# Designing a minibinder against an AsnC family protein

Target, an AsnC family protein: MVRAYTVIDTGAGTSTAVCESIRALDGVAEAHVVGGEFDIVAELEGDHTHDLQRTLTAGIRTIEDVGTTRTYVCLE

Starting binder: GPSSGRIFLQIEYDPNSDDPAELRVYLSRGNDPADVLRRPREPAPTAAAMEAAARKNGLSDAEIERAAAKARALFPDDPDFQKFFQ

The predicted pose of the binder on its target:
């Protein structure tokens, strides 16, 4: 079940490598390099709220060359 | 637009910001993911500012309180979230 979407900026020239690292994380269903305002869009899944925190905080935000992230979670 | 729709939590983290409040949060109502994916005009660096913006967007006090409680539960061990919601 889809729970959240995250858009990610990366350092110049790093988006493909960062995307592969994101795609390898537990809790990431899909990740794609995109053009536009952000470099990567990722679809996150989890059974519990702690799974989303782990994926975002311990996963995506710790990857080298990850800059600004914006995550959208449906609460209702 | 209509008053129906889902309530979304938007969390922005910018480690390169000159602003000391690196965490910004926004609550919104939307029917269309594209509308929800747009960056809000006034992302909020404090819980008080977030709640004020949510009221301007038509969320009731009950909806805001419930949504804030869910947001706190999403990141129970994150010190930035703990500070934001103090």
């Amino acid at each position: 079940m889809v729970r959240a979407y995250t858009v990610i900026d990366t350092g110049a020239g790093t988006s493909t490598a960062v995307c592969e690292s994101i795609r390898a994380l537990d809790g990431v269903a899909e990740a794609h390099v995109v053009g536009g305002e952000f470099d990567i869009v990722a679809e996150l899944e989890g059974d519990h709220t702690h799974d989303l925190q782990r994926t975002l905080t311990a996963g995506i935000r710790t990857i080298e060359d990850v800059g600004t992230t914006r995550t959208y979670v449906c609460l209702e | 637009g209509p008053s129906s729709g889902r309530i979304f939590l938007q969390i922005e983290y910018d480690p390169n910001s000159d602003d000391p409040a690196e965490l910004r949060v926004y609550l919104s109502r939307g029917n269309d993911p594209a509308d929800v994916l747009r960056r809000p005009r006034e992302p909020a660096p404090t819980a008080a500012a977030m709640e004020a913006a949510a009221r301007k967007n038509g969320l009731s006090d009950a909806e805001i309180e419930r949504a804030a409680a869910k947001a706190r539960a999403l990141f129970p061990d994150d010190p930035d979230f703990q500070k934001f919601f103090q």

The structures and binding effects described here are plausible, but all are computed rather than measured.

## The first strand and third helix

Step 1. The template, meaning the best design so far, is the starting binder. Does a variant with L9V, R66Y and L74P at least match it?

Result: No, it is predicted to fall far short. In the template, strand residue L9 pairs its backbone with target V73 and rests against target L75. On the third helix, R66 forms a salt bridge with target E76, and L74 touches target T49 and V73. The variant cannot be placed reliably. Losing the charge and putting proline in a helix are both plausible causes.

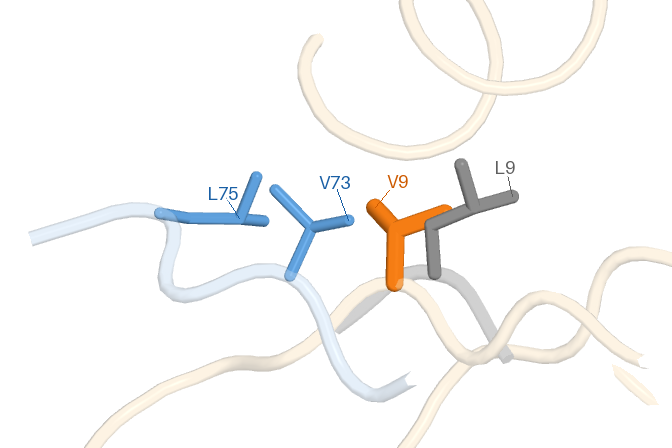
L9V beside target V73 and L75, with the old side chain gray, the new one orange and target residues blue. Each close-up shows one of several predicted models, with close polar atoms joined by dashes; some don't hold up in repeat predictions, and the text doesn't count them.

Step 2. How do Y13S, A73Y and D77Y rate as a modification?

Result: Most likely very harmful to predicted binding. Binder Y13 lies against target R61 and pairs with the backbone of target T69, while binder A73 and D77 make backbone hydrogen bonds to target T49 and Q53. No dependable binding arrangement emerges. Serine removes a broad surface, and the new tyrosines may crowd their neighbours.

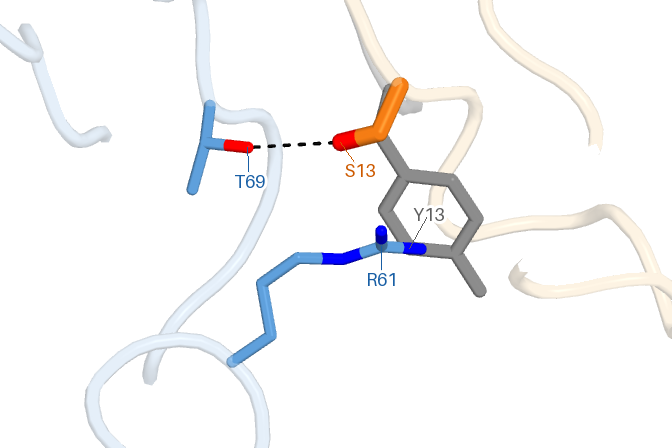
Y13S with target R61 and T69.

Step 3. What is the verdict on Q10R, E12K and Y13F?

Result: Unfavourable, with much weaker predicted binding. Binder Q10 touches target R70 and Y72, and binder E12 forms a salt bridge with that arginine. The variant's position is uncertain, but two new positive charges beside target R70 would be expected to repel it. The effect of losing the hydroxyl of binder Y13 cannot be separated out.

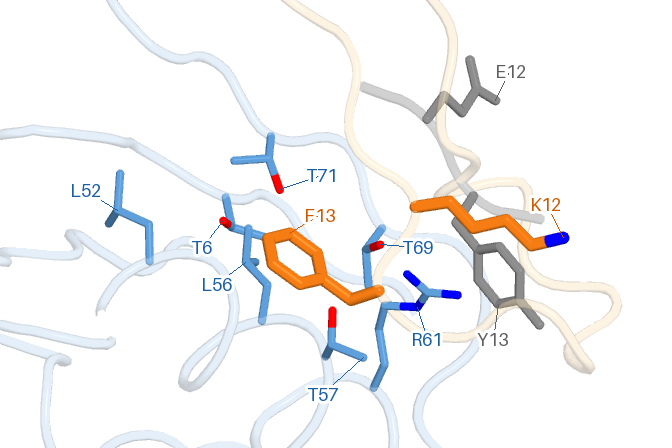
Y13F and E12K laid onto the template's pose, near target L56, R61, T69 and T71.

Step 4. How do E12T, Y13Q and R39Y affect affinity?

Result: Predicted affinity drops sharply, and no trustworthy complex forms in the model. R39Y removes a binder charge that sits uncomfortably near target R70. However, E12T gives up the salt bridge to that residue and Y13Q removes the ring beside target R61, which may outweigh any relief.

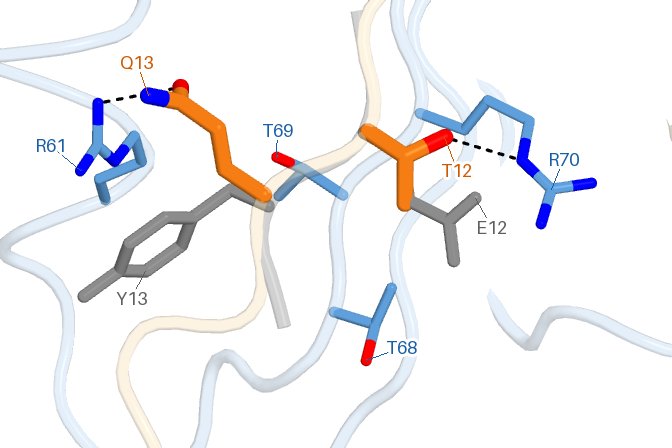
Y13Q and E12T with target R61, T68, T69 and R70.

Step 5. Is the K70Q variant at least as good as the template?

Result: No, it is predicted to bind less well. On the binder's third helix, glutamine still touches target L75 but loses lysine's hydrogen bond to its backbone. Binder R6 and R66 also lose hold of target E76. New contacts, from binder E12 to target R70 and binder L37 to target Y5, apparently do not compensate.

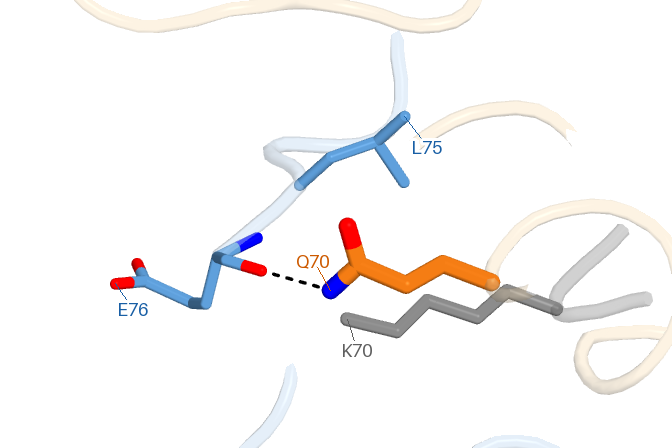
K70Q beside target L75 and E76.

## The helices and loops around the strand

Step 6. How does D80Q rate?

Result: Harmful, most likely, with weaker modelled binding and no well-defined placement. D80, on the binder's fourth helix, has no lasting contact with the target, so the contacts do not explain this.

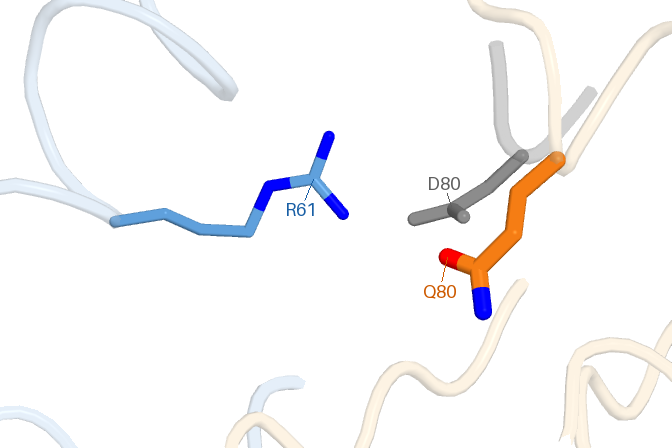
D80Q with target R61.

Step 7. What is the verdict on R39E, A73G and L74R?

Result: Strongly unfavourable for predicted binding, with the complex left unresolved. Glutamate at binder position 39 should suit target R70. But glycine may loosen the third helix, and L74R puts a charge where leucine meets target T49 and the nonpolar V73.

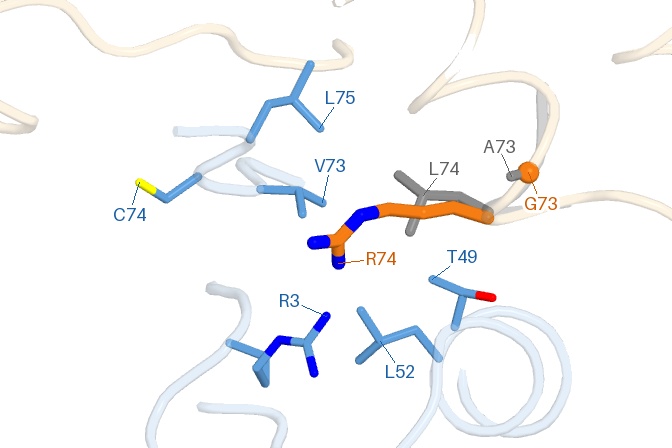
L74R and A73G laid onto the template's pose, near target T49, L52, V73 and L75.

Step 8. What do F8W, L37M and P40R do to affinity?

Result: Predicted affinity increases. On the binder's strand, F8 touches only target C74, whereas the larger tryptophan also reaches target Y5, Y72 and V73. On the first helix, methionine keeps L37's contact with target Y72 and adds target Y5. Binder position 40 stays clear of the target. Broader nonpolar coverage probably helps, though no single substitution can take the credit. All three enter the template.

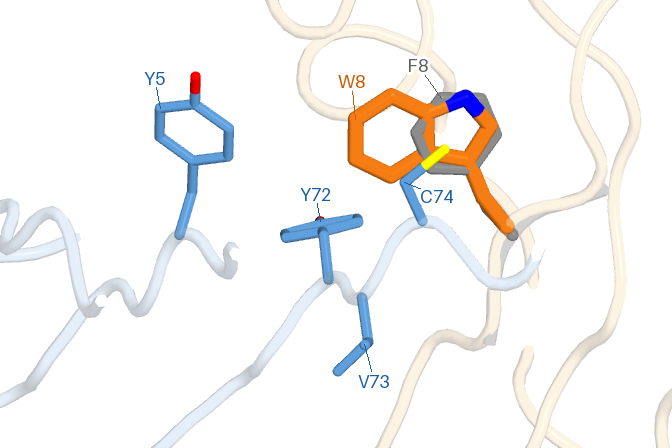
F8W among target Y5, Y72, V73 and C74.

Step 9. Does a variant with I7E, P15L and L27M hold its own against the template?

Result: No, its predicted binding is far weaker. Binder I7 pairs with the backbone of target L75, P15 rests on target G67, and L27 only grazes target L75. The variant finds no convincing fit. Glutamate at binder position 7 may be unwelcome near that leucine and the acidic target E76.

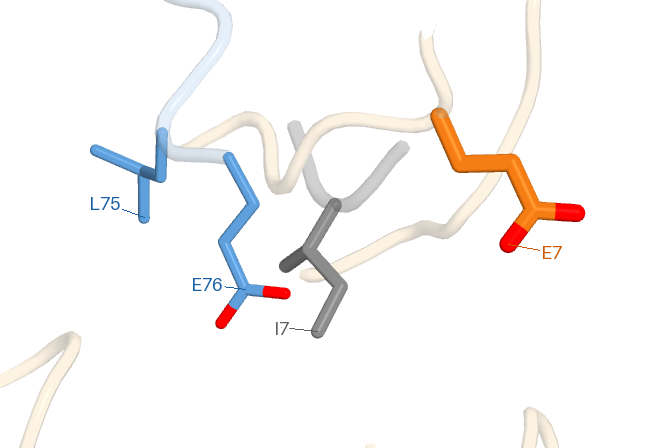
I7E laid onto the template's pose, beside target L75 and E76.

Step 10. How does K70Q rate on the present template?

Result: Neutral, most likely, with predicted binding about the same. Glutamine again loses the hydrogen bond to target L75, but now touches target E76 and bonds to its backbone. This replacement may explain the difference from step 5. The template keeps K70.

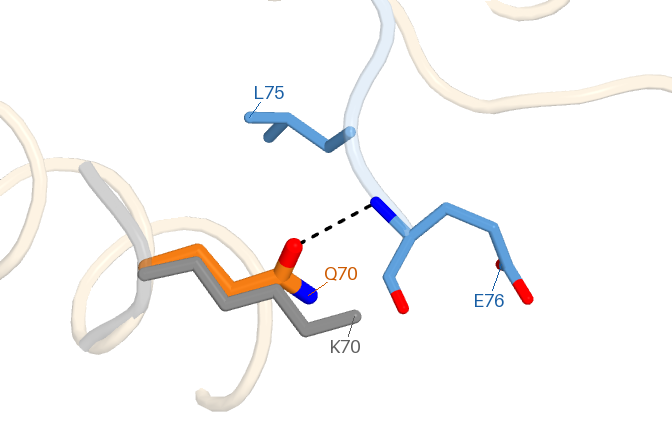
K70Q with target L75 and E76.

## The face around target Y5 and Y72

Step 11. What is the verdict on P33V?

Result: Favourable, as predicted binding improves. On the binder's first helix, proline touches only target Y5, while valine touches both target Y5 and Y72. Its branched, nonpolar side chain seems to fit the two rings better, even though binder M37 loses contact with target Y5. V33 joins the template.

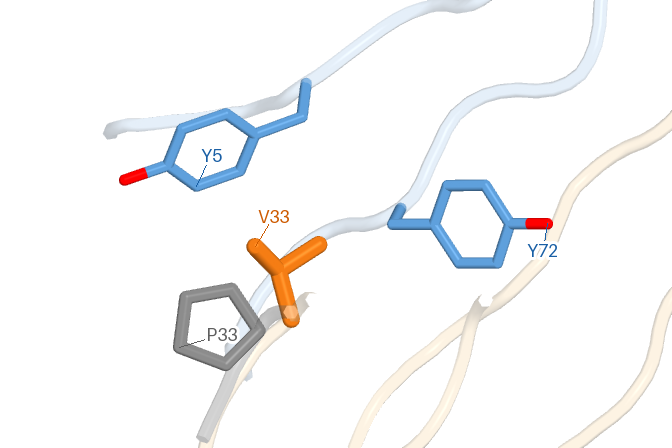
P33V beside target Y5 and Y72.

Step 12. What is the effect of V33G on affinity?

Result: Predicted affinity decreases. Without a side chain, binder position 33 leaves target Y72 and hardly reaches target Y5. Binder M37 regains target Y5, but that apparently cannot replace valine's packing.

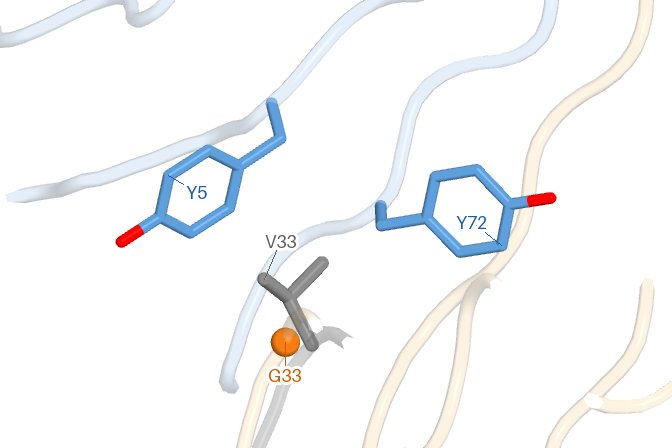
V33G beside target Y5 and Y72.

## The paired strand and its flanking loops

Step 13. Do W8F, Y13L and P15D give a binder at least as good as the template?

Result: No, it is predicted to be much worse. At binder position 8, phenylalanine keeps only target C74, losing target Y5, Y72 and V73. Binder L13 retains tyrosine's contacts, adding target L56 and a backbone hydrogen bond to target R61, and binder D15 still touches target G67. The smaller ring at position 8 is the most visible loss, though the other substitutions may contribute.

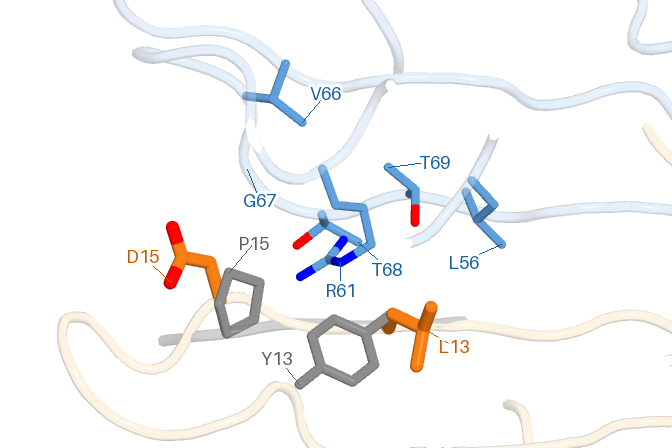
Y13L and P15D near target L56, R61, G67 and T69.

Step 14. How do Q10E, A21S and E42R rate?

Result: Beneficial, most likely, with stronger predicted binding. Binder E10 keeps glutamine's contact with target Y72 but no longer touches target R70, which binder P43 now meets. Binder position 21 stays off the interface, and binder R42 brings a like charge near target R70. The contacts do not clearly explain the gain, although an acid at position 10 may offset nearby positive charge. All three are carried into the template.

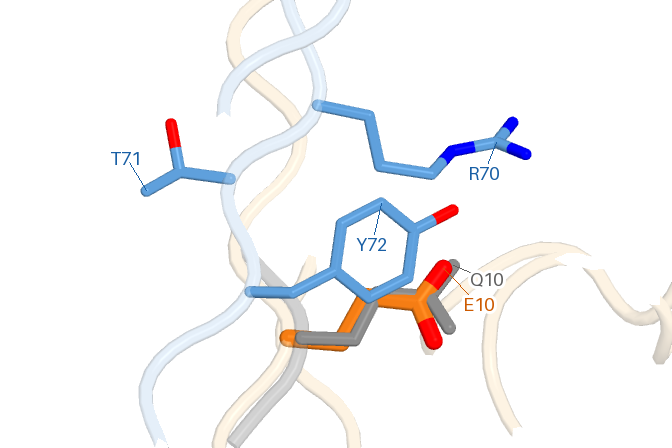
Q10E with target R70, T71 and Y72.

## The loop facing the target's helix

Step 15. What is the verdict on V36A, L74M and P76K?

Result: Unfavourable, with weaker predicted binding. Binder A36 still touches target Y72, and M74 adds target T49 to leucine's contact with target V73. However, binder P76 rests on target H50, which lysine only brushes. Binder F75 loses target L52 and binder P43 loses target R70, while binder D78 gains a salt bridge to target R61. Replacing the rigid proline may let the loop shift.

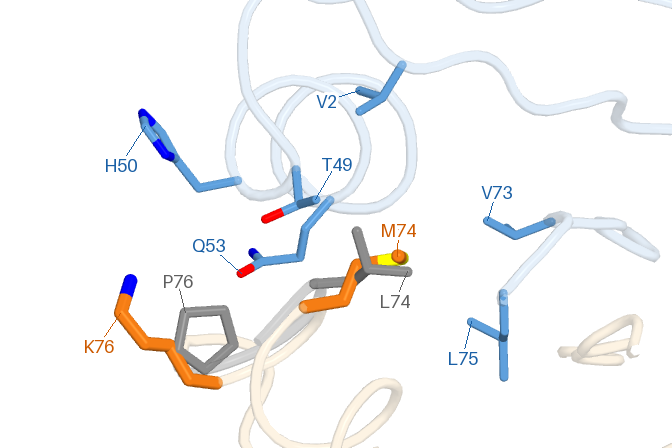
L74M and P76K near target T49, H50, Q53 and V73.

Step 16. How do I7L, F75M and D78N affect affinity?

Result: Predicted affinity falls steeply. Binder L7 keeps the backbone pairing and adds packing against target L75 and E76. But binder F75 sits against target L52, Q53 and L56, and methionine abandons all three, merely grazing target R61. D78N also removes the loop's faint contacts with target Q53, T57 and R61. The lost ring is the likeliest cause.

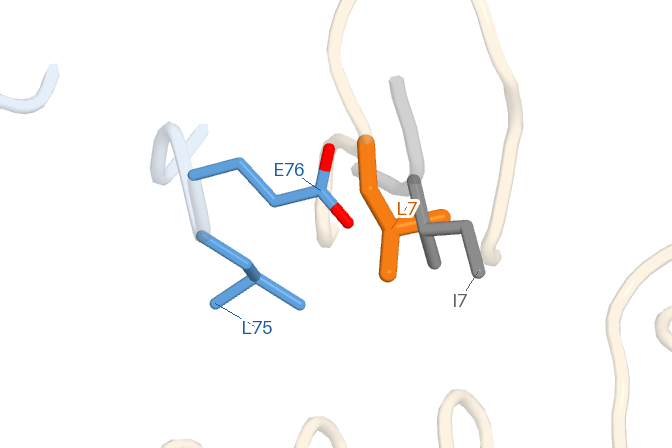
I7L beside target L75 and E76.

Step 17. Does a variant with I11V, L27A and F75Y measure up to the template?

Result: No, it is predicted to fall well below it. Binder V11 preserves the backbone bond to target T71, and L27A loses only a light touch on target L75. Tyrosine at binder position 75 hydrogen-bonds to target R61 but gives up target L52, Q53 and L56, suggesting that its hydroxyl suits this largely nonpolar patch poorly. Binder K70 loses its hydrogen bond, and the smaller residues could also weaken the binder's core.

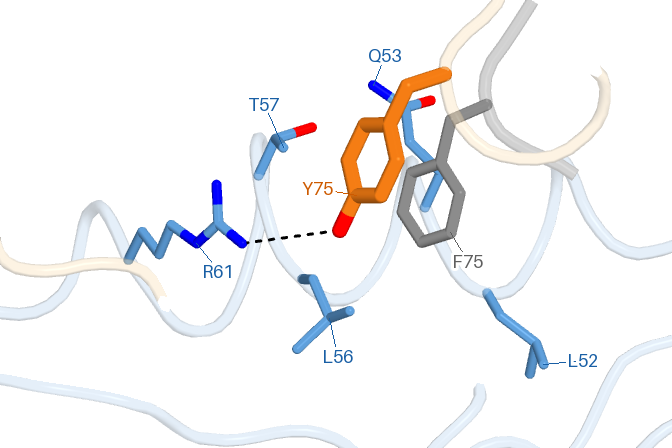
F75Y with target L52, Q53, L56 and R61.

## The first helix

Step 18. How does V33G rate on the present template?

Result: Harmful, most likely, with lower predicted affinity. As in step 12, glycine loses target Y72 and scarcely meets target Y5. Binder W8 picks up target Y5, but binder P76 loses target H50. The repeated result supports a role for valine's side chain.

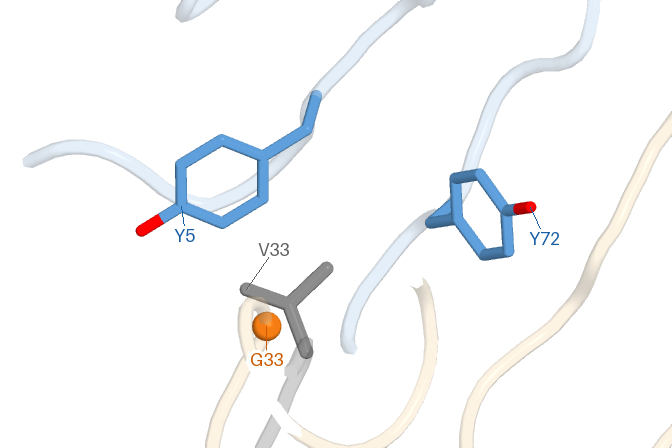
V33G with target Y5 and Y72.

## The whole interface

The best design comes from step 14 and is predicted to bind far better than the start, with a confidently modelled interface. It carries F8W, Q10E, A21S, P33V, L37M, P40R and E42R.

Its sequence: GPSSGRIWLEIEYDPNSDDPSELRVYLSRGNDVADVMRRRRRPAPTAAAMEAAARKNGLSDAEIERAAAKARALFPDDPDFQKFFQ

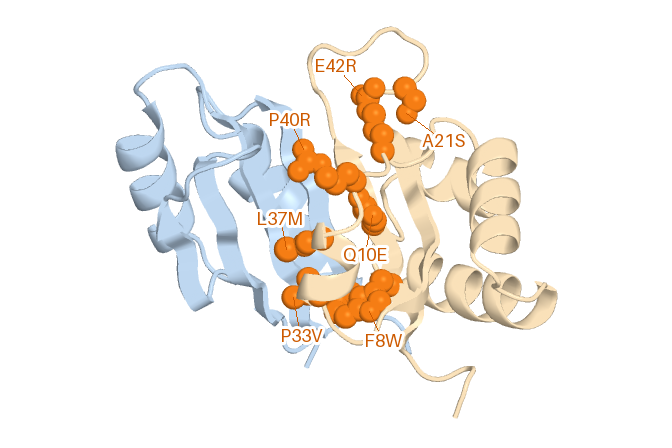
The final complex, with the target pale blue, the binder pale orange and side chains that differ from the start as orange spheres.

The predictions favor a binder strand whose I7, L9, I11 and Y13 pair with the backbone of target L75, V73, T71 and T69. Beside it, they favor nonpolar coverage of target Y5, Y72 and C74: tryptophan at binder position 8, valine at 33, and support from V36 and M37. Valine has the clearest evidence, because it is tested alone.

Elsewhere, the preferred designs keep binder E12 against target R70, F75 against target L52 and L56, and P76 against target H50. Binder K70 and D80 are also worth keeping, since replacing either alone brings no predicted gain.

The predictions argue against glycine at binder position 33. More tentatively, because these substitutions come in groups, they argue against positive charges at 10 and 12, a smaller ring at 8, replacing Y13, proline or arginine at 74, and methionine or tyrosine at 75.